Mutating a minibinder against an HTH LysR-type domain-containing protein

Target sequence: MYNHQLDTFIRAADAGSFSKAAEDLFISSTAVMKQINLLENALEVQLFHRTPRGLTLTDAGKSYYQDARFMIQYAKDAQVRAKNAMQGNESIIRIGTSLMTPSQFLLELWPQIHQVRPELKFEMVNFDNTPENAREILGNLGRNIDLVAGIFDETMLRLRSCTALELMRVPICCAVSIYHPLAQKRILSFEDLRGQRLMLMKRNWSKYVDALRDDLEANHPAVEIMDFAFYNLEVFNQCEHENALLMAVPQWEGVHPLLKILPVEWEHTIPFGLFHSPKPSPTVKKLIRTVVQVMKPEHQPKA

Starting binder sequence: DFEREAREIAEELARKSKGGKWTPEELPKLSFLEFMALVFAVFGDTVDPPEYRRIINRAYYYYRRARER

Modelled complex:
């Protein structure tokens, strides 16, 4: 259980308005303001700048926003753990899913997993795709989420104290607006990229992305590189709005309705796999072995 | 030529899969993840890393084009 004033704080911050937060929470604007005043008084800080045009977070508010989101999630996770302990649900695999870590791949495999291990069950657990949540979840796999699927590199795994089962290498591609002139191409060449703006994650997030960046900087200087820090929906929106190109992988097809993902005539790839605890439970170990088994060619569906 | 190489890789993949019982036209019936796992199973340990990266990109192009039909 956590202080419900935290929910009110998060909602007011996200909405930029006590009135909109009140609508979302199905309470009066006066009740929202009272809860925020009580929270600010208890913390002995101001969380908001209150103006005629709305609300913005103070520096204290920005700091507390991150901690409040963590406390809310931690309390929800503790309740789930207590319920699971009561029910004895040790055969349930909890699969984390977010915008950039969709569960589609596991859904495709699950019929084959079920045939080998009918006692295994899964639950999908949504999480907000933020740098803080990704770090916290990957560093604590086995606690509330057992598995996440995604692209990775070996440095990320060490820094987050998690392990990955590498399933495959996937091609690095470009996302492009369906309205972009290049969207009509079947595949992009380096010539097509000349004079284009290509959005890439900043250095030191992935050695595979850095290798692409190095190739572009050394061999294709007419490609303008635009940095960003983290994949989220806003980066996909920026790609569409600015008619830029965005580094992507095929698994992200459909993440944004106005973007399509095109192959490129280059030789850049990135590992894709399942993240799990370095000390997986017996049930998680069983699943990992089963995934390895069903991914072998002799278990592939008939063409 | 990238397109020619993609077709040649798909032919080799089909030949080396399930005792050579597939044609390249059967590969698009696989899901993306099944297809890329097959590419790894056939080529991942038999070629050096630069050649494997080259194969991945060409195999994916073939796979994608074939599914659009």
């Amino acid at each position: 259980m956590y202080n419900h004033q935290l929910d009110t704080f998060i909602r007011a911050a996200d909405a930029g308005s006590f009135s909109k937060a009140a609508e979302d929470l199905f309470i009066s604007s006066t009740a929202v303001m009272k809860q925020i005043n009580l929270l600010e008084n208890a913390l002995e800080v101001q969380l908001f700048h209150r103006t005629p045009r709305g609300l913005t977070l103070t520096d204290a508010g920005k700091s507390y926003y991150q901690d409040a989101r963590f406390m809310i999630q931690y309390a929800k996770d503790a309740q789930v753990r207590a319920k699971n302990a009561m029910q004895g649900n040790e055969s349930i695999i909890r699969i984390g899913t977010s915008l950039m870590t969709p569960s589609q791949f596991l859904l495709e495999l699950w019929p084959q997993i079920h045939q080998v291990r009918p006692e295994l069950k899964f639950e999908m657990v949504n999480f907000d795709n933020t740098p803080e949540n990704a770090r916290e979840i990957l560093g604590n796999l086995g606690r509330n989420i057992d598995l996440v699927a995604g692209i990775f590199d070996e440095t990320m795994l060490r820094l987050r104290s998690c392990t990955a089962l590498e399933l495959m290498r996937v091609p690095i591609c470009c996302a492009v607006s369906i309205y972009h002139p290049l969207a009509q191409k079947r595949i992009l060449s380096f010539e097509d990229l000349r004079g284009q703006r290509l959005m890439l994650m900043k250095r030191n997030w992935s050695k595979y992305v850095d290798a692409l960046r190095d190739d572009l900087e050394a061999n294709h200087p007419a490609v303008e590189i635009m940095d960003f820090a983290f994949y989220n929906l806003e980066v996909f929106n920026q790609c569409e709005h600015e008619n830029a190109l965005l580094m992507a992988v095929p698994q992200w097809e459909g993440v944004h309705p106005l973007l399509k993902i095109l192959p490129v005539e280059w030789e850049h790839t990135i590992p894709f796999g399942l993240f799990h605890s370095p000390k997986p439970s017996p049930t998680v170990k069983k699943l990992i072995r089963t995934v390895v088994q069903v991914m072998k060619p002799e278990h592939q569906p008939k063409a | 030529d990238f397109e020619r190489e993609a077709r040649e890789i798909a032919e080799e993949l089909a030949r080396k899969s399930k005792g050579g019982k597939w044609t390249p036209e059967e590969l698009p019936k696989l899901s993306f993840l099944e297809f890329m796992a097959l590419v790894f199973a056939v080529f991942g340990d038999t070629v050096d890393p630069p050649e494997y990266r080259r194969i991945i990109n060409r195999a994916y192009y073939y796979y994608r084009r074939a599914r659009e039909r």

The site spans the target's strand from Leu167 to Cys173, a strand and loop from Lys260 to Thr269, and nearby residues including Phe105, Arg186 and Pro250. The 69-residue binder meets it mainly with helices 3 and 4. Residues numbered above 100 are the target's, and the rest are the binder's.

All structures and binding outcomes here come from computation, not measurement. Each variant is built on and compared with the reference, the best design so far.

The first variant changes Ala37 to Lys and Ile56 to Phe. Ala37, in helix 3, grazes Met168, Met295 and Gln300, while Ile56, in helix 4, rests on Arg169, Val170, Pro171 and Thr269. The pair is predicted to be severely damaging, and no reliable complex emerges. A charge among methionines could be costly, as could a bulky ring against the strand.

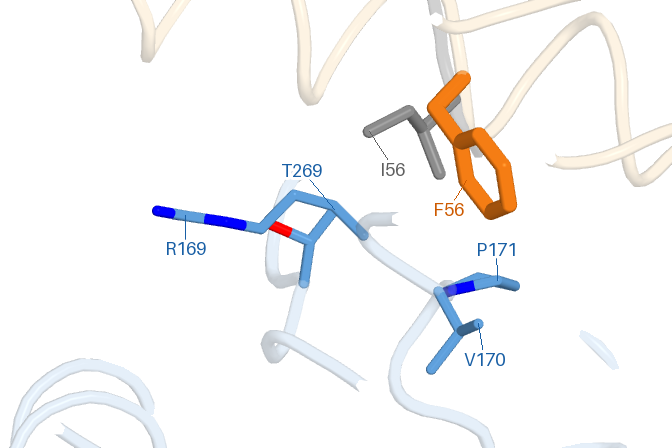
Ile56 to Phe near target Arg169, Val170, Pro171 and Thr269, overlaid on the earlier pose, with the old side chain gray, the new one orange and target residues blue. Only one of the repeated predictions is pictured each time, with dashes for its possible hydrogen bonds; a bond that most other predictions lack is treated as absent in the text.

Next come Ala37 to Tyr and Asn57 to Val. In helix 4, Asn57 hydrogen bonds to the backbone of Trp266 and His268 and lies against Glu267. This variant scores about level with the reference. Tyr37 settles on Leu167, Met168 and Met295, while Val57 loses the hydrogen bonds and only brushes the target. Position 37 evidently has room for a ring, whose packing may offset a loss at 57.

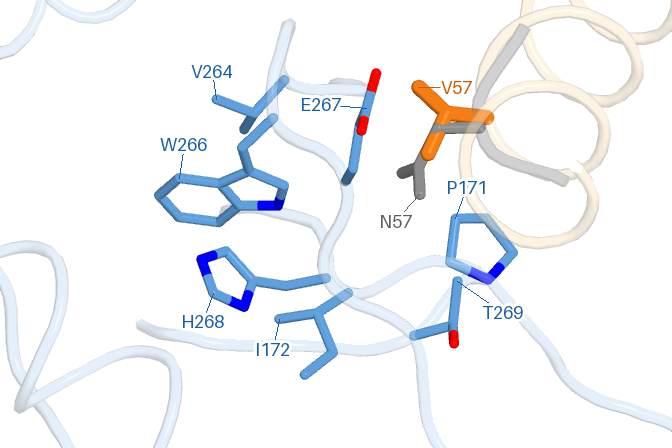
Asn57 to Val, with target Pro171, Val264, Trp266, Glu267 and His268.

Another variant pairs Glu34 to Gln with Tyr52 to Trp. Glu34, in helix 3, has no lasting target contact, and Tyr52, in helix 4, leans on Arg169. The result is a poorer predicted binder. Gln34 also makes no lasting contact, Trp52 hardly reaches Arg169, and Asn57 loses its bond to His268, although Phe40 gains Leu167. The larger ring may fit less well against the arginine.

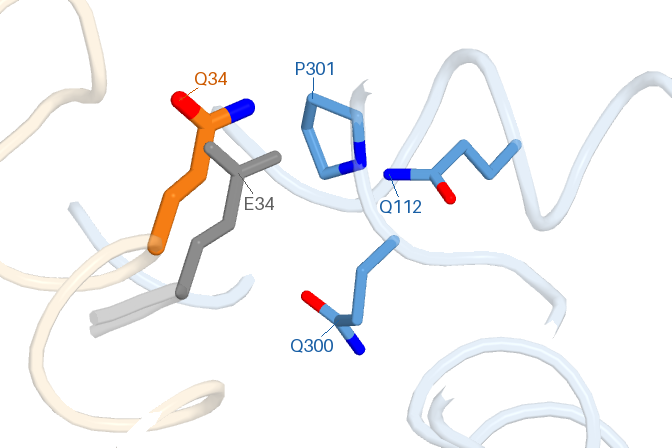
Glu34 to Gln, with target Gln112, Gln300 and Pro301.

Trp22 to Tyr comes with Asn57 to Met. The loop residue Trp22 just grazes Pro301, and Asn57 has its backbone hydrogen bonds. This combination is expected to enhance affinity and becomes the reference. Tyr22 lies against Ala303, and Met57 against Pro171 and Trp266. Helix 3 also gains contacts, with Leu33 on Gln251, Glu34 on Glu108 and Ala37 on Phe105. Methionine may reach a nonpolar surface that valine was too short to cover, though Tyr22 could share the credit.

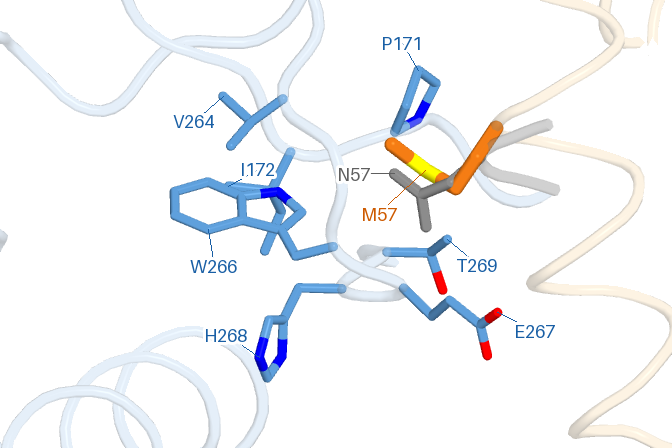
Asn57 to Met, with target Pro171, Val264, Trp266, Glu267 and His268.

Now take Lys21 to Arg and Glu34 to Arg. Lys21 is in a loop with no persistent target contact, and Glu34 now sits against the like-charged Glu108. The variant scores far below the reference, with no dependable binding pose. Putting a positive charge beside Glu108 looks helpful on paper, so the contacts do not explain this.

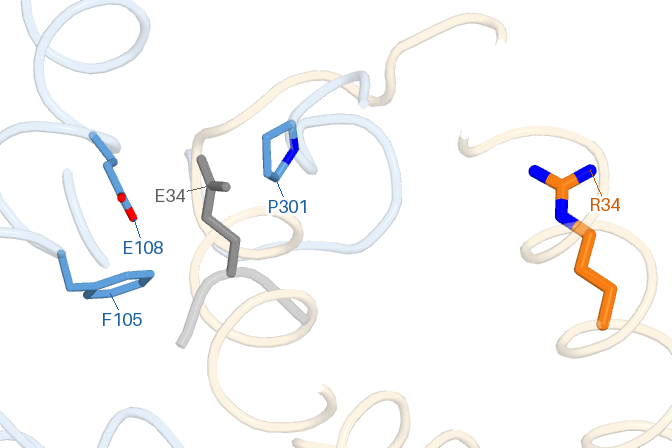
Glu34 to Arg, overlaid on the earlier pose, with target Phe105, Glu108 and Pro301.

Tyr52 to Thr and Tyr60 to Met both alter helix 4. Tyr52 touches Arg169, while Tyr60 nestles among Pro171, Cys173, Pro250 and Pro263. Together they are expected to reduce affinity sharply, and the complex cannot be modelled with confidence. Aromatic rings stack well on prolines and arginine, so either loss could matter.

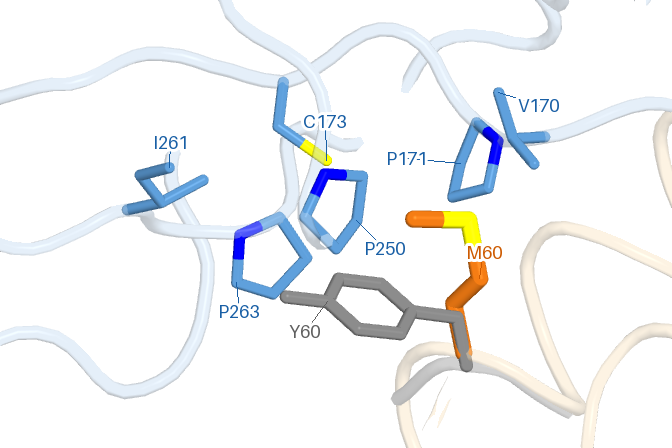
Tyr60 to Met, overlaid on the earlier pose, with target Pro171, Cys173, Pro250 and Pro263.

The next mutations are Glu26 to Tyr and Arg64 to Ile. Glu26, in helix 2, skims Ala303. Arg64, in helix 4, hydrogen bonds to the Ile261 backbone and rests on Pro263, despite the nearby positive charge of Lys260. This is a much poorer predicted binder. Tyr26 finds no stable partner, Ile64 lies against Arg186 instead, and Leu33 loses Phe272. Isoleucine's side chain cannot supply the hydrogen bond, which plausibly contributes.

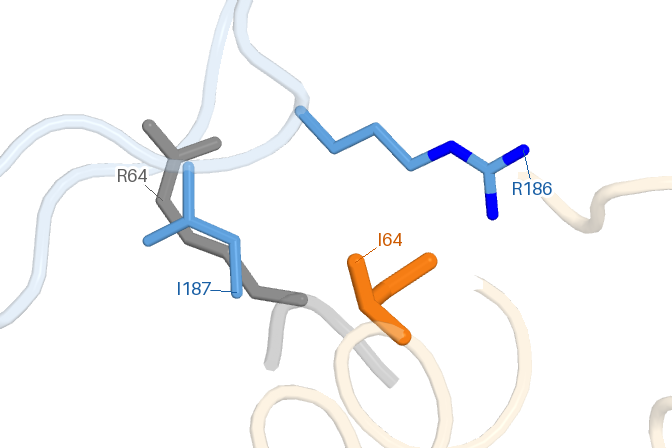
Arg64 to Ile, with the old binder overlaid on the new pose, beside target Arg186 and Ile187.

Phe32 to Met is combined with Arg58 to His. Phe32, in helix 3, covers Val170, Pro171, Pro250 and Gln251, and Arg58, in helix 4, forms a salt bridge with Glu267. The variant scores below the reference. Met32 keeps only Pro250 and Gln251, His58 has no sustained contact, and Arg54 comes off Glu267. Gains elsewhere, including a hydrogen bond from Arg53 to the Glu267 backbone, apparently fail to make up for the combined losses.

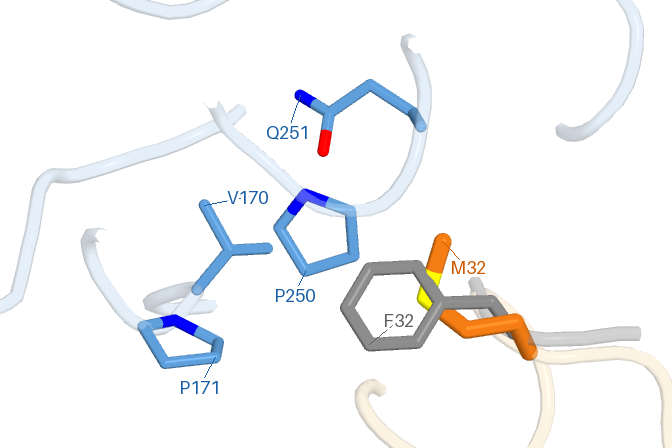
Phe32 to Met, with target Val170, Pro171, Pro250 and Gln251.

Then come Pro50 to Arg and Arg65 to Lys, both in helix 4. Pro50 only brushes Glu267, and Arg65 lies against the like-charged Arg186. These are predicted to be tolerated, leaving the reference in place. Both new residues keep much the same contacts. Glu68 gains a salt bridge with Arg186 while Arg58 loses its own with Glu267, and the two changes may cancel.

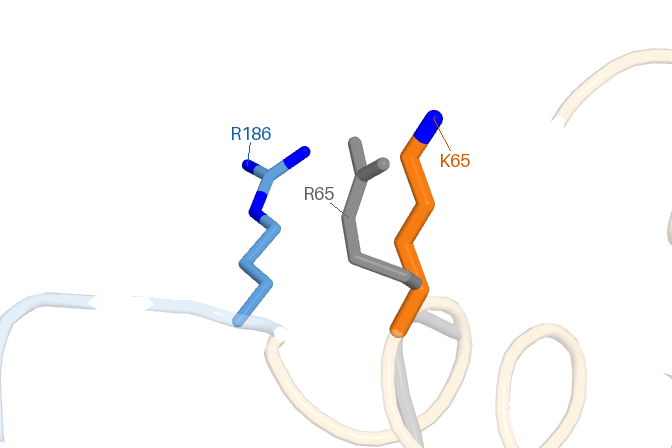
Arg65 to Lys, beside target Arg186.

Phe2 to Tyr and Phe40 to Tyr each add a hydroxyl to a ring. Phe2, in helix 1, rests on Ile187, and Phe40, in helix 3, on Met168. The pair is predicted to be advantageous, and the new reference carries both along with Tyr22 and Met57. The rings keep their partners, Tyr2 adds Glu265, and Met57 adds Glu267. Tyrosine may suit these spots by preserving the packing while offering a polar tip, though neither mutation is tested alone.

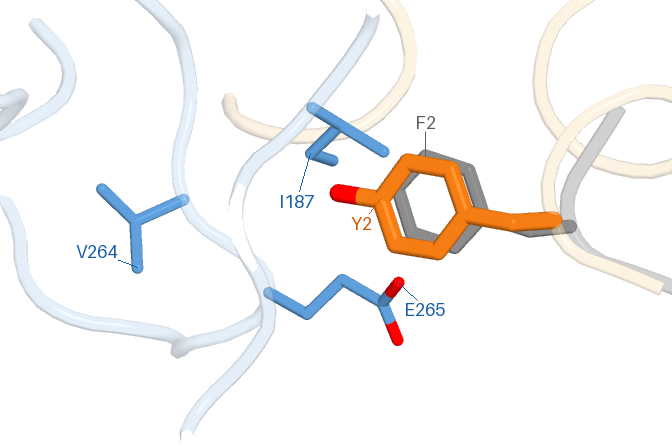
Phe2 to Tyr, with target Ile187, Val264 and Glu265.

Lys18 to Val accompanies Phe32 to Val. Lys18 is a loop residue without a regular partner, and Phe32 still spans Val170, Pro171, Pro250 and Gln251. The predicted binding is essentially unchanged, so the reference stays. Val32 keeps just Pro250 and Gln251, Tyr2 loses Glu265 and Arg64 loses Pro263, but Met36 picks up Pro171 and Val18 meets Pro301. These gains may compensate. Since Val32 gives up the same contacts as Met32, that loss alone probably does not explain the earlier drop.

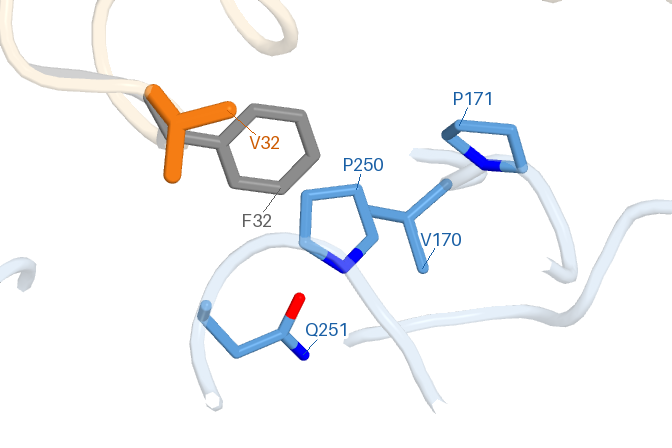
Phe32 to Val, with target Val170, Pro171, Pro250 and Gln251.

Leu33 to Met is tried with Arg65 to Lys. Leu33, in helix 3, sits among Phe105, Gln251 and Phe272, and Arg65 against Arg186. This variant is a poorer predicted binder. Met33 keeps those partners and adds Met168, Lys65 stays on Arg186, and Glu68 again bridges to Arg186, but Phe32 slips off Pro171. Because Lys65 appeared in a tolerated variant, suspicion falls on Met33, which may nudge its neighbor out of place.

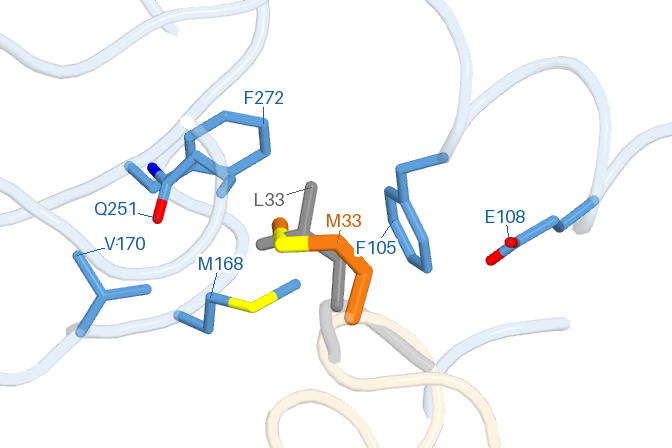
Leu33 to Met, with target Phe105, Met168, Gln251 and Phe272.

Consider Ile56 to Gln with Arg64 to Leu. Ile56 lies on Arg169, Pro171 and Thr269, and Arg64 bonds to the Ile261 backbone and touches Pro263. The variant scores far below the reference and yields no trustworthy pose. It makes a nonpolar contact polar and removes a hydrogen bond donor. Both positions figured in earlier steep drops, so either could be responsible.

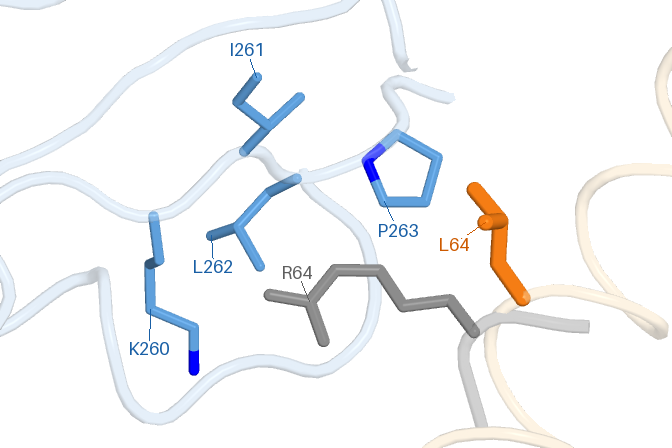
Arg64 to Leu, with target Lys260, Ile261, Leu262 and Pro263.

Tyr60 to Lys is paired with Arg65 to Lys. Tyr60 occupies the patch formed by Pro171, Cys173, Pro250 and Pro263, and Arg65 adjoins Arg186. The mutations are predicted to be heavily damaging, with no credible complex. Lys60 is the likelier cause, since Lys65 can be tolerated and, like Met60, it leaves the prolines without a ring.

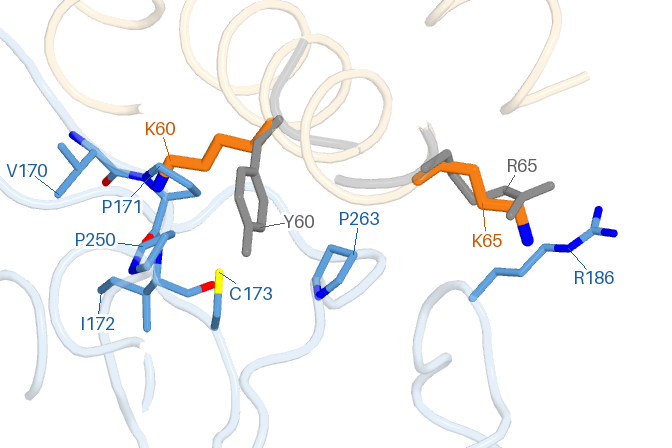
Tyr60 to Lys and Arg65 to Lys, overlaid on the earlier pose, with target Pro171, Cys173, Arg186, Pro250 and Pro263.

The best design overall carries Phe2 to Tyr, Trp22 to Tyr, Phe40 to Tyr and Asn57 to Met. It is a better predicted binder than the start, and its interface is modelled with confidence.

Final binder sequence: DYEREAREIAEELARKSKGGKYTPEELPKLSFLEFMALVYAVFGDTVDPPEYRRIIMRAYYYYRRARER

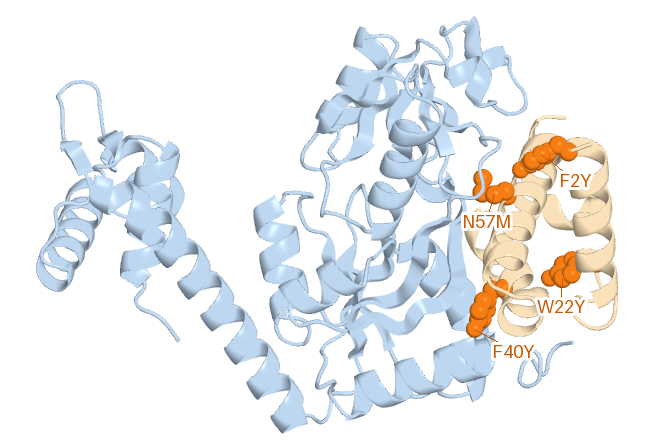
The final complex, with the target pale blue, the binder pale orange and the side chains that differ from the start as orange spheres.

Every mutation came in a pair, so preferences at single positions are inferences. On helix 4, the predictions favor tyrosine at 60 among the target's prolines, a compact hydrophobic isoleucine at 56 against the strand, and arginine at 64 reaching the Ile261 backbone. They also favor tyrosine at 52 beside Arg169 and a long nonpolar methionine at 57 against Pro171 and Trp266. On helix 3, they favor leucine at 33 between Phe105 and Phe272, and keeping glutamate at 34 for reasons that remain unclear. Tyrosines at 2, 22 and 40 suit the surrounding contacts.

There seems to be latitude at 18, 50 and 65, and with the partner mutations tried, valine passes at 32 and tyrosine at 37. The predictions argue against removing the ring at 60, putting a bulky or polar residue at 56, making 64 aliphatic, or placing a positive charge at 34 or 37.